The surface this minibinder covered was a patch of strands and loops, with a tryptophan and two histidines set among arginines, acidic residues and accessible backbone. It belonged to a YtkA-like domain-containing protein from a Myxococcales bacterium.

Target sequence: MTEILIPFLWLLAPPAQAVADAPPPAPSARILQRQLAGKQVSIEILPGVPKMNTVTEVKVQISKKGPAGPVPVTTARLSAEIRPDLKVTKDRKLRRSLRKAKPLGRWVHSLPDRGTYGFHVTLPASGSYLVKLSGQIGDAEVETEFGLHADVWPAPDLQAEQASQPTSGRSRRPLLRRR

The starting binder, 74 residues long: MKSFEEIYKEYKEKLNNPNLSFDEGEKVLDEISEIQIELEKNPTPENEKRIKLLYKIGKKYFKRLMKIFKKEQQ

Predicted structure:
């Protein structure tokens, strides 16, 4: 443990103090619950408010009731299709851009925790999207939808303007203040 | 080691094999998904094309599975 302290520790927060004072840096997740084919399906979206052109992680946990509590379901085969939700997009520039966007397709893979599955998606424009998860859980065909909303990242012109503004330590989110 | 084109060709051939077991097909789709995830980390136009190709080669196999599944339920 202490041998890590040598190079530049120097600079010299004591390790214990740095650990104790650091808030957990976890971005907020958004969690959705579904019942599909008699199974409990938990969908975790990270970050809970996606940002355009940044990876959004989607984790799906599937379980069934067992005598001693939830039992992971390891028999899912799912795909995800992500498309713009034009009905809820009101900005005319964004709507025009989203209408031309092709649907995105991802295969949902098994994760090391049993009964857990996932995929990543990078949303190419700000706005609202619909995710359709479909496939099989065991022998049952399943389908569900949920919404994602990608925040505007500054366009090149907008990024230049925002970069010239004072950047406060809060640009990362007030979430750090909750600790 | 292998180029994307070699990997793509291998996975396409596996998924087009009518003798592919469910377990083998699941493993191939998991591997394809993991490659899609790696490509997402650097979303260049070329990587977006690769992600799309990897989705397309699994769709034919997936449709075949769903058709077989429905037949077995009857």
């Amino acid at each position: 443990m202490t041998e890590i302290l040598i190079p530049f520790l120097w600079l010299l927060a004591p390790p214990a103090q740095a650990v104790a004072d650091a808030p957990p840096p976890a971005p907020s997740a958004r969690i959705l619950q579904r019942q599909l084919a008699g199974k409990q399906v938990s969908i975790e979206i990270l970050p809970g408010v996606p940002k355009m052109n940044t990876v959004t992680e989607v984790k799906v946990q599937i379980s069934k009731k067992g005598p001693a509590g939830p039992v992971p379901v390891t028999t899912a085969r799912l795909s995800a299709e992500i498309r713009p939700d034009l009905k809820v997009t009101k900005d005319r520039k964004l709507r025009r851009s989203l209408r031309k966007a092709k649907p995105l397709g991802r295969w949902v893979h098994s994760l090391p925790d049993r009964g857990t599955y996932g995929f990543h998606v990078t949303l190419p424009a700000s706005g609202s999207y619909l995710v359709k998860l479909s496939g099989q859980i065991g022998d049952a065909e399943v389908e569900t939808e949920f919404g994602l909303h990608a925040d505007v990242w500054p366009a090149p012109d907008l990024q230049a303007e925002q970069a010239s503004q004072p950047t406060s330590g809060r640009s990362r989110r007030p979430l750090l203040r909750r600790r | 080691m292998k180029s994307f084109e070699e990997i793509y060709k291998e996975y396409k051939e596996k998924l087009n094999n009518p003798n592919l077991s469910f377990d083998e097909g699941e493993k191939v789709l998991d591997e394809i998904s993991e490659i899609q995830i790696e490509l997402e980390k650097n979303p260049t136009p070329e990587n977006e094309k690769r992600i799309k190709l990897l989705y397309k080669i699994g769709k034919k196999y997936f449709k075949r599975l769903m058709k077989i599944f429905k037949k077995e339920q009857q």

Nothing here was measured in a laboratory: the structures and the effects on binding were all computed predictions.

The binder's helix 2 ran past target R77, the stretch from G105 to S110, and H120 to T122. Helix 3 shared target R106 and W107 with it and reached on to the loop around Q136. Each candidate carried one substitution, made in the current lead, the best design up to that point.

Y55T, in helix 3, brought a large predicted loss. The binder's tyrosine had lain against target G105, R106 and W107 and hydrogen-bonded to E81. With threonine, the binder could not be placed on the target with confidence. A short, branched side chain probably could neither cover the same surface nor carry its hydroxyl as far.

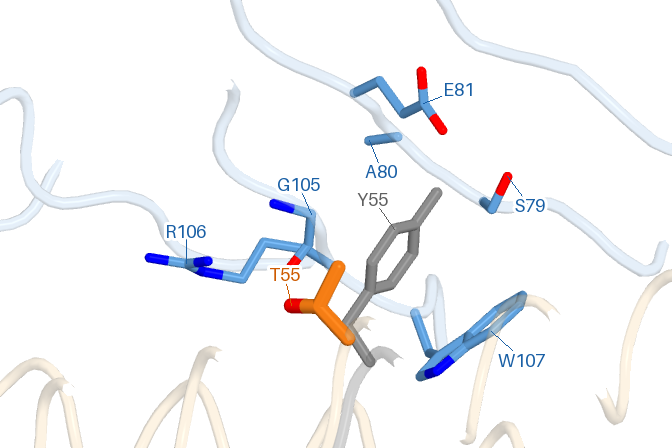
Y55T laid onto the earlier pose near target E81, R106 and W107, with the old side chain gray, the new one orange and target residues blue. Each close-up shows one of several predicted models, with close polar atoms joined by dashes; the text goes by what most predictions agree on, which may be fewer bonds.

M66Y, farther along that helix, was predicted to bind far worse. Tyrosine touched target Q136 and E141 just as methionine had, and binder E40 added packing against target R106. A rigid ring may have suited this loop less than a flexible chain, but the contacts did not explain the loss.

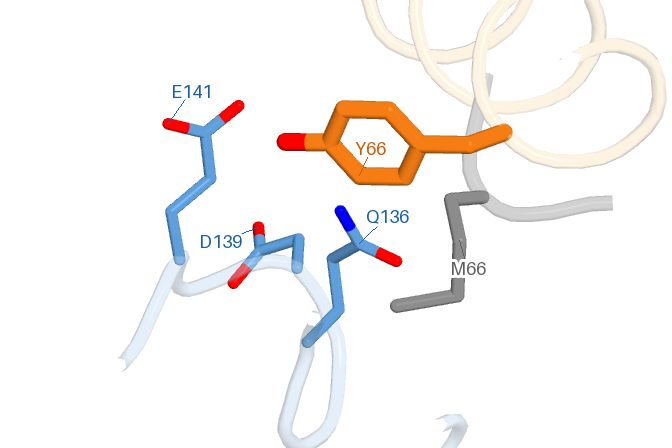
M66Y beside target Q136, D139 and E141, with the old binder laid onto the new pose.

L29R, in helix 2, left predicted binding about unchanged, and the starting design stayed. Leucine had rested against target W107, whereas arginine sat near the like charge of target R77. The binder shifted, its S33 losing hold of W107 while its E40 gained contacts with target H109 and F119. These changes may have roughly cancelled.

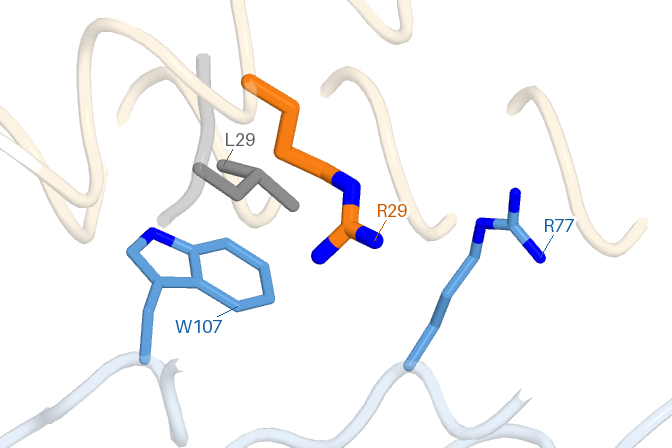
L29R with target R77 and W107.

F69D, near the end of helix 3, gave a predicted loss. Phenylalanine had leaned on target D139, while aspartate only grazed Q136. It seems to have given up the ring's packing without reaching a useful polar partner.

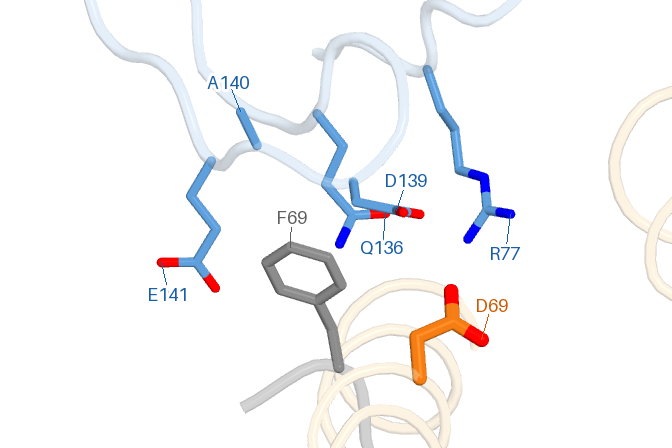
F69D with target Q136, D139 and E141.

With Y55Q, the binder was predicted to bind far worse. No reliable pose emerged once the tyrosine's contacts with target E81 and G105 to W107 were taken away. Glutamine is longer than threonine and can also form hydrogen bonds, so polarity and extra length apparently could not replace a broad aromatic ring.

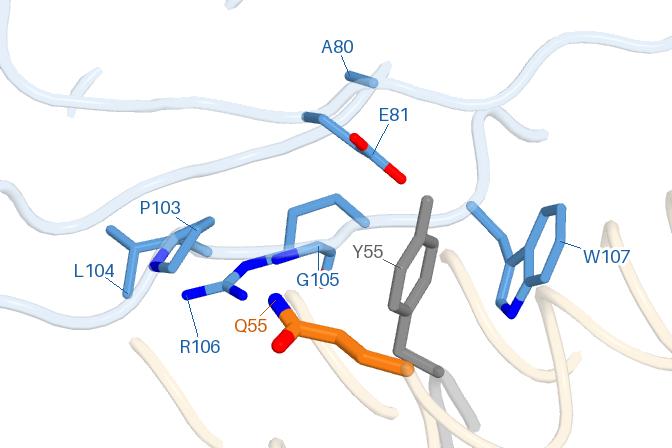
Y55Q laid onto the earlier pose, near target E81, G105, R106 and W107.

I37T, in helix 2, produced a predicted gain. Isoleucine had touched both target histidines, H109 and H120. Threonine kept only H120, but binder S33, one turn away, gained a hydrogen bond to the H109 backbone. A smaller, more polar residue may have let the helix settle better against the histidines. This candidate became the current lead.

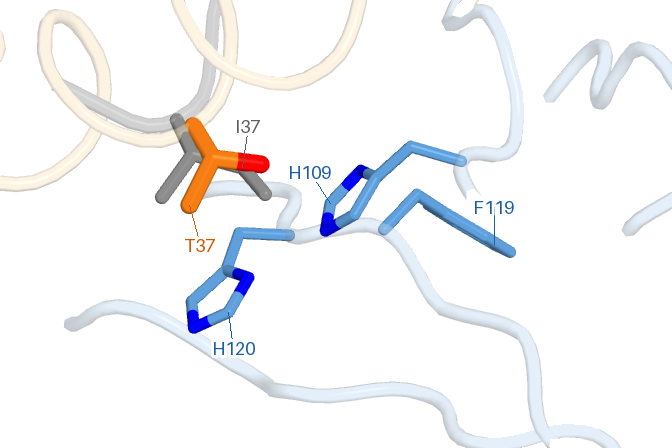
I37T with target H109, F119 and H120.

F62M, in helix 3, made little predicted difference and was not kept. The ring had spanned target R77, W107 and G135, and methionine held on to W107 alone. Elsewhere, binder Y55 gained a hydrogen bond to target S79 and binder K59 a salt bridge to target E81, which perhaps made up for the lost packing.

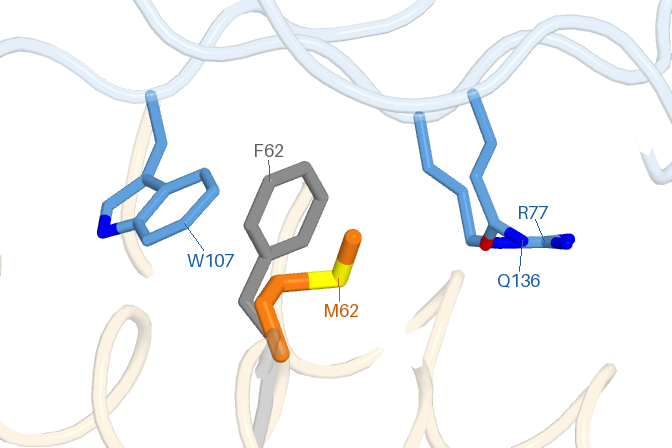
F62M near target R77, W107 and Q136, with the old binder laid onto the new pose.

A large predicted loss followed S33T. This helix 2 serine had fitted against target W107 and H109, hydrogen-bonding to the backbone of both. Threonine retains the hydroxyl and adds just a methyl group, yet the binder's placement became uncertain. The likely reason was a lack of room for a branch so near the target's backbone.

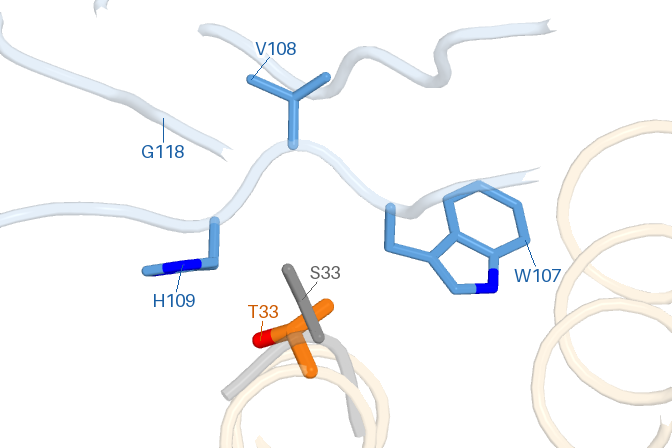
S33T with target W107, V108, H109 and G118.

S33G was predicted to bind better. Glycine surrendered the serine's hydrogen bonds and only brushed target W107 and H109, but binder T37 now packed against H109 and hydrogen-bonded to it. Together with the threonine result, this suggested that a close approach mattered more at position 33 than a hydroxyl, even though glycine generally costs a helix some stability. The current lead now carried S33G/I37T.

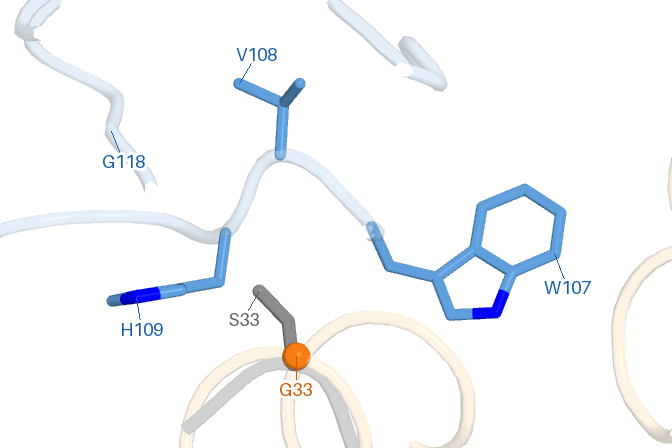
S33G with target W107, V108, H109 and G118.

F62M, made again in this new lead, came out as a large predicted loss. The phenylalanine had by now added target S79 and S134 to its contacts with R77, W107 and G135, and methionine yielded no dependable pose. Only S33G separated this candidate from the earlier F62M one, so the fit allowed by glycine apparently relied more on the ring. A substitution tolerated in one design need not be tolerated in the next.

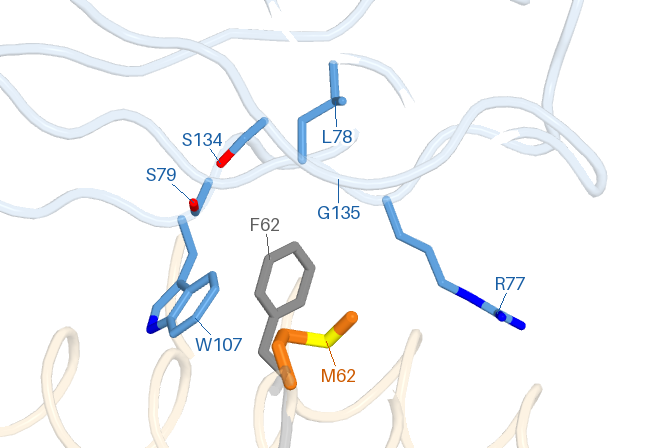
F62M laid onto the earlier pose, among target R77, S79, W107, S134 and G135.

Q36D, in helix 2, was predicted to bind much worse. Glutamine had hydrogen-bonded to the backbone of target G105 and W107 while lying against R106. Aspartate touched H109 instead, and the binder moved. Its side chain is shorter and cannot normally donate a hydrogen bond, which probably cost it that grip. A new salt bridge from binder E48 to target R106 was not enough to compensate.

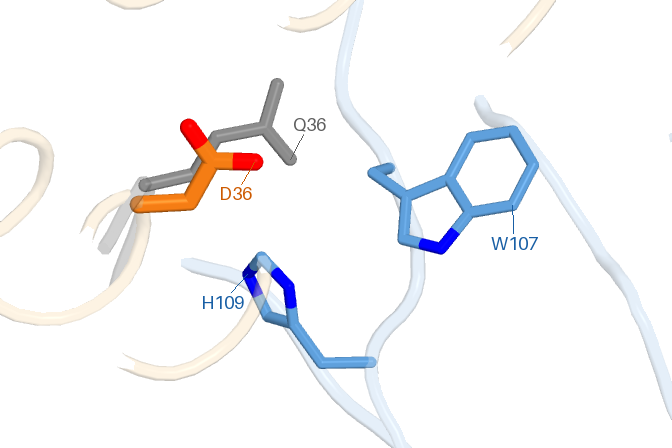
Q36D near target W107 and H109, with the old binder laid onto the new pose.

Y55H led to a large predicted loss. Histidine preserved the packing against target G105, R106 and W107, but hydrogen-bonded to S79 rather than E81. The pose shifted, and binder Q36 lost its bond to the target's G105 backbone. A smaller ring seemed to do only part of the job: like threonine and glutamine, it lacked tyrosine's combination of a broad face and a far-reaching hydroxyl.

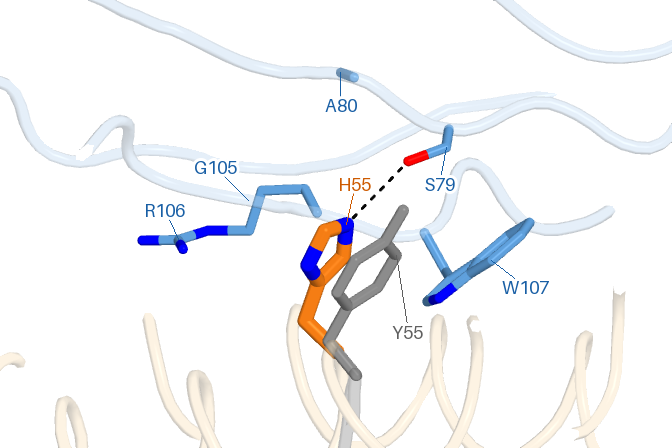
Y55H near target S79, G105, R106 and W107, with the old binder laid onto the new pose.

The D30I candidate was predicted to bind far worse. In helix 2, aspartate had touched target H109 and hydrogen-bonded to both the side chain and the backbone of S110. Isoleucine found no lasting partner, and binder E26, E34 and Q36 each lost a contact too. The carboxylate probably anchored this length of helix in a way that a hydrocarbon could not.

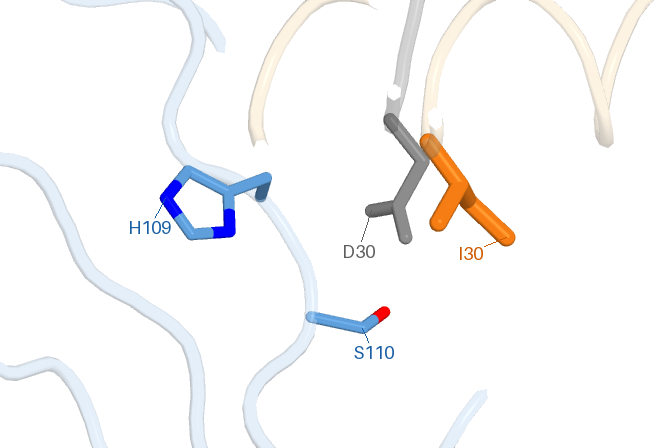
D30I with target H109 and S110.

For F69E, the result was a predicted gain. In the current lead, phenylalanine had rested against target Q136; glutamate hydrogen-bonded to that residue and packed against D139. Binder K59 gained contact with target W107, while binder F62 exchanged target S79 for Q136. Aspartate had brought the same charge without benefit, so glutamate's extra reach was a plausible explanation, although the two were tried in different leads. F69E was carried forward.

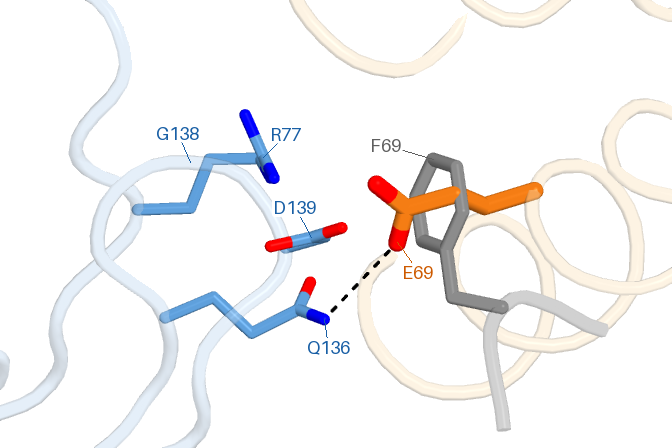
F69E near target Q136, G138 and D139, with the old binder laid onto the new pose.

L65F, in helix 3, was predicted to bind worse. Leucine had scarcely reached target R77, and phenylalanine made proper contact with it. However, the binder shifted, separating its F62 from target Q136 and its E69 from target D139. The added bulk appeared to win one contact at its neighbours' expense.

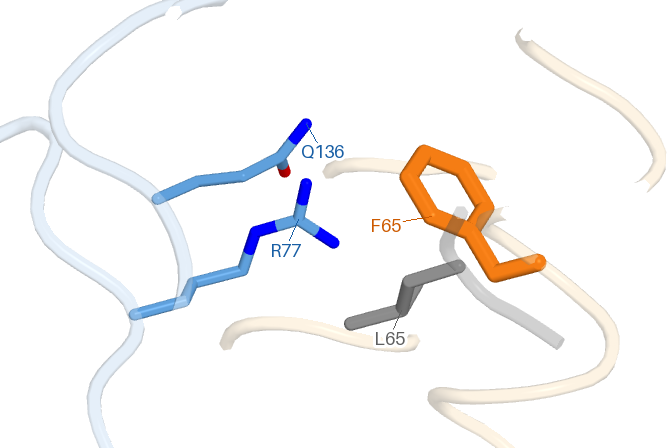
L65F near target R77 and Q136, with the old binder laid onto the new pose.

The best design overall was S33G/I37T/F69E, which had a confidently modelled interface and was predicted to bind far better than the start.

Its sequence: MKSFEEIYKEYKEKLNNPNLSFDEGEKVLDEIGEIQTELEKNPTPENEKRIKLLYKIGKKYFKRLMKIEKKEQQ

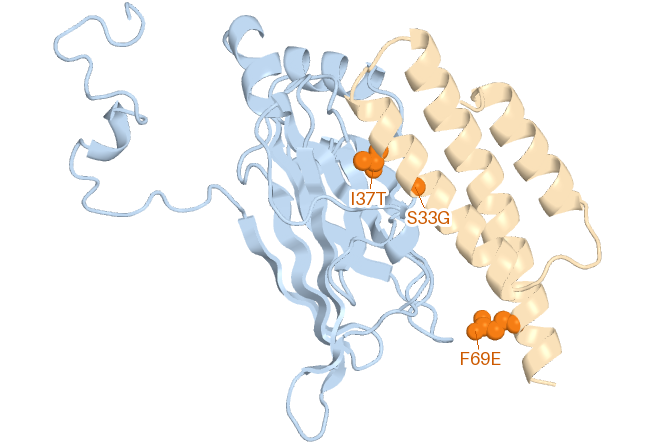
The whole final complex, with the target pale blue, the binder pale orange and the substitutions S33G/I37T/F69E as orange spheres.

On helix 3, the predictions favored two aromatic residues against target W107: tyrosine at binder position 55, whose hydroxyl could reach target E81, and phenylalanine at 62, especially once position 33 was glycine. Toward the end of that helix, they preferred leucine at 65 and methionine at 66 to the rings tried there, and at 69 a glutamate long enough to hydrogen-bond to target Q136.

On helix 2, they favored polar anchors with compact residues between them. Binder D30 held target S110 and binder Q36 held the backbone of target G105 and W107, while glycine at 33 left room and threonine at 37 met the target's histidines. Salt bridges from binder E26 and E40 to target R77 and R106, respectively, flanked these contacts, though neither position was varied. The things to avoid, by these predictions, were a branched side chain at 33, a smaller residue at 55, a hydrophobic replacement at 30 and a short acid at 36.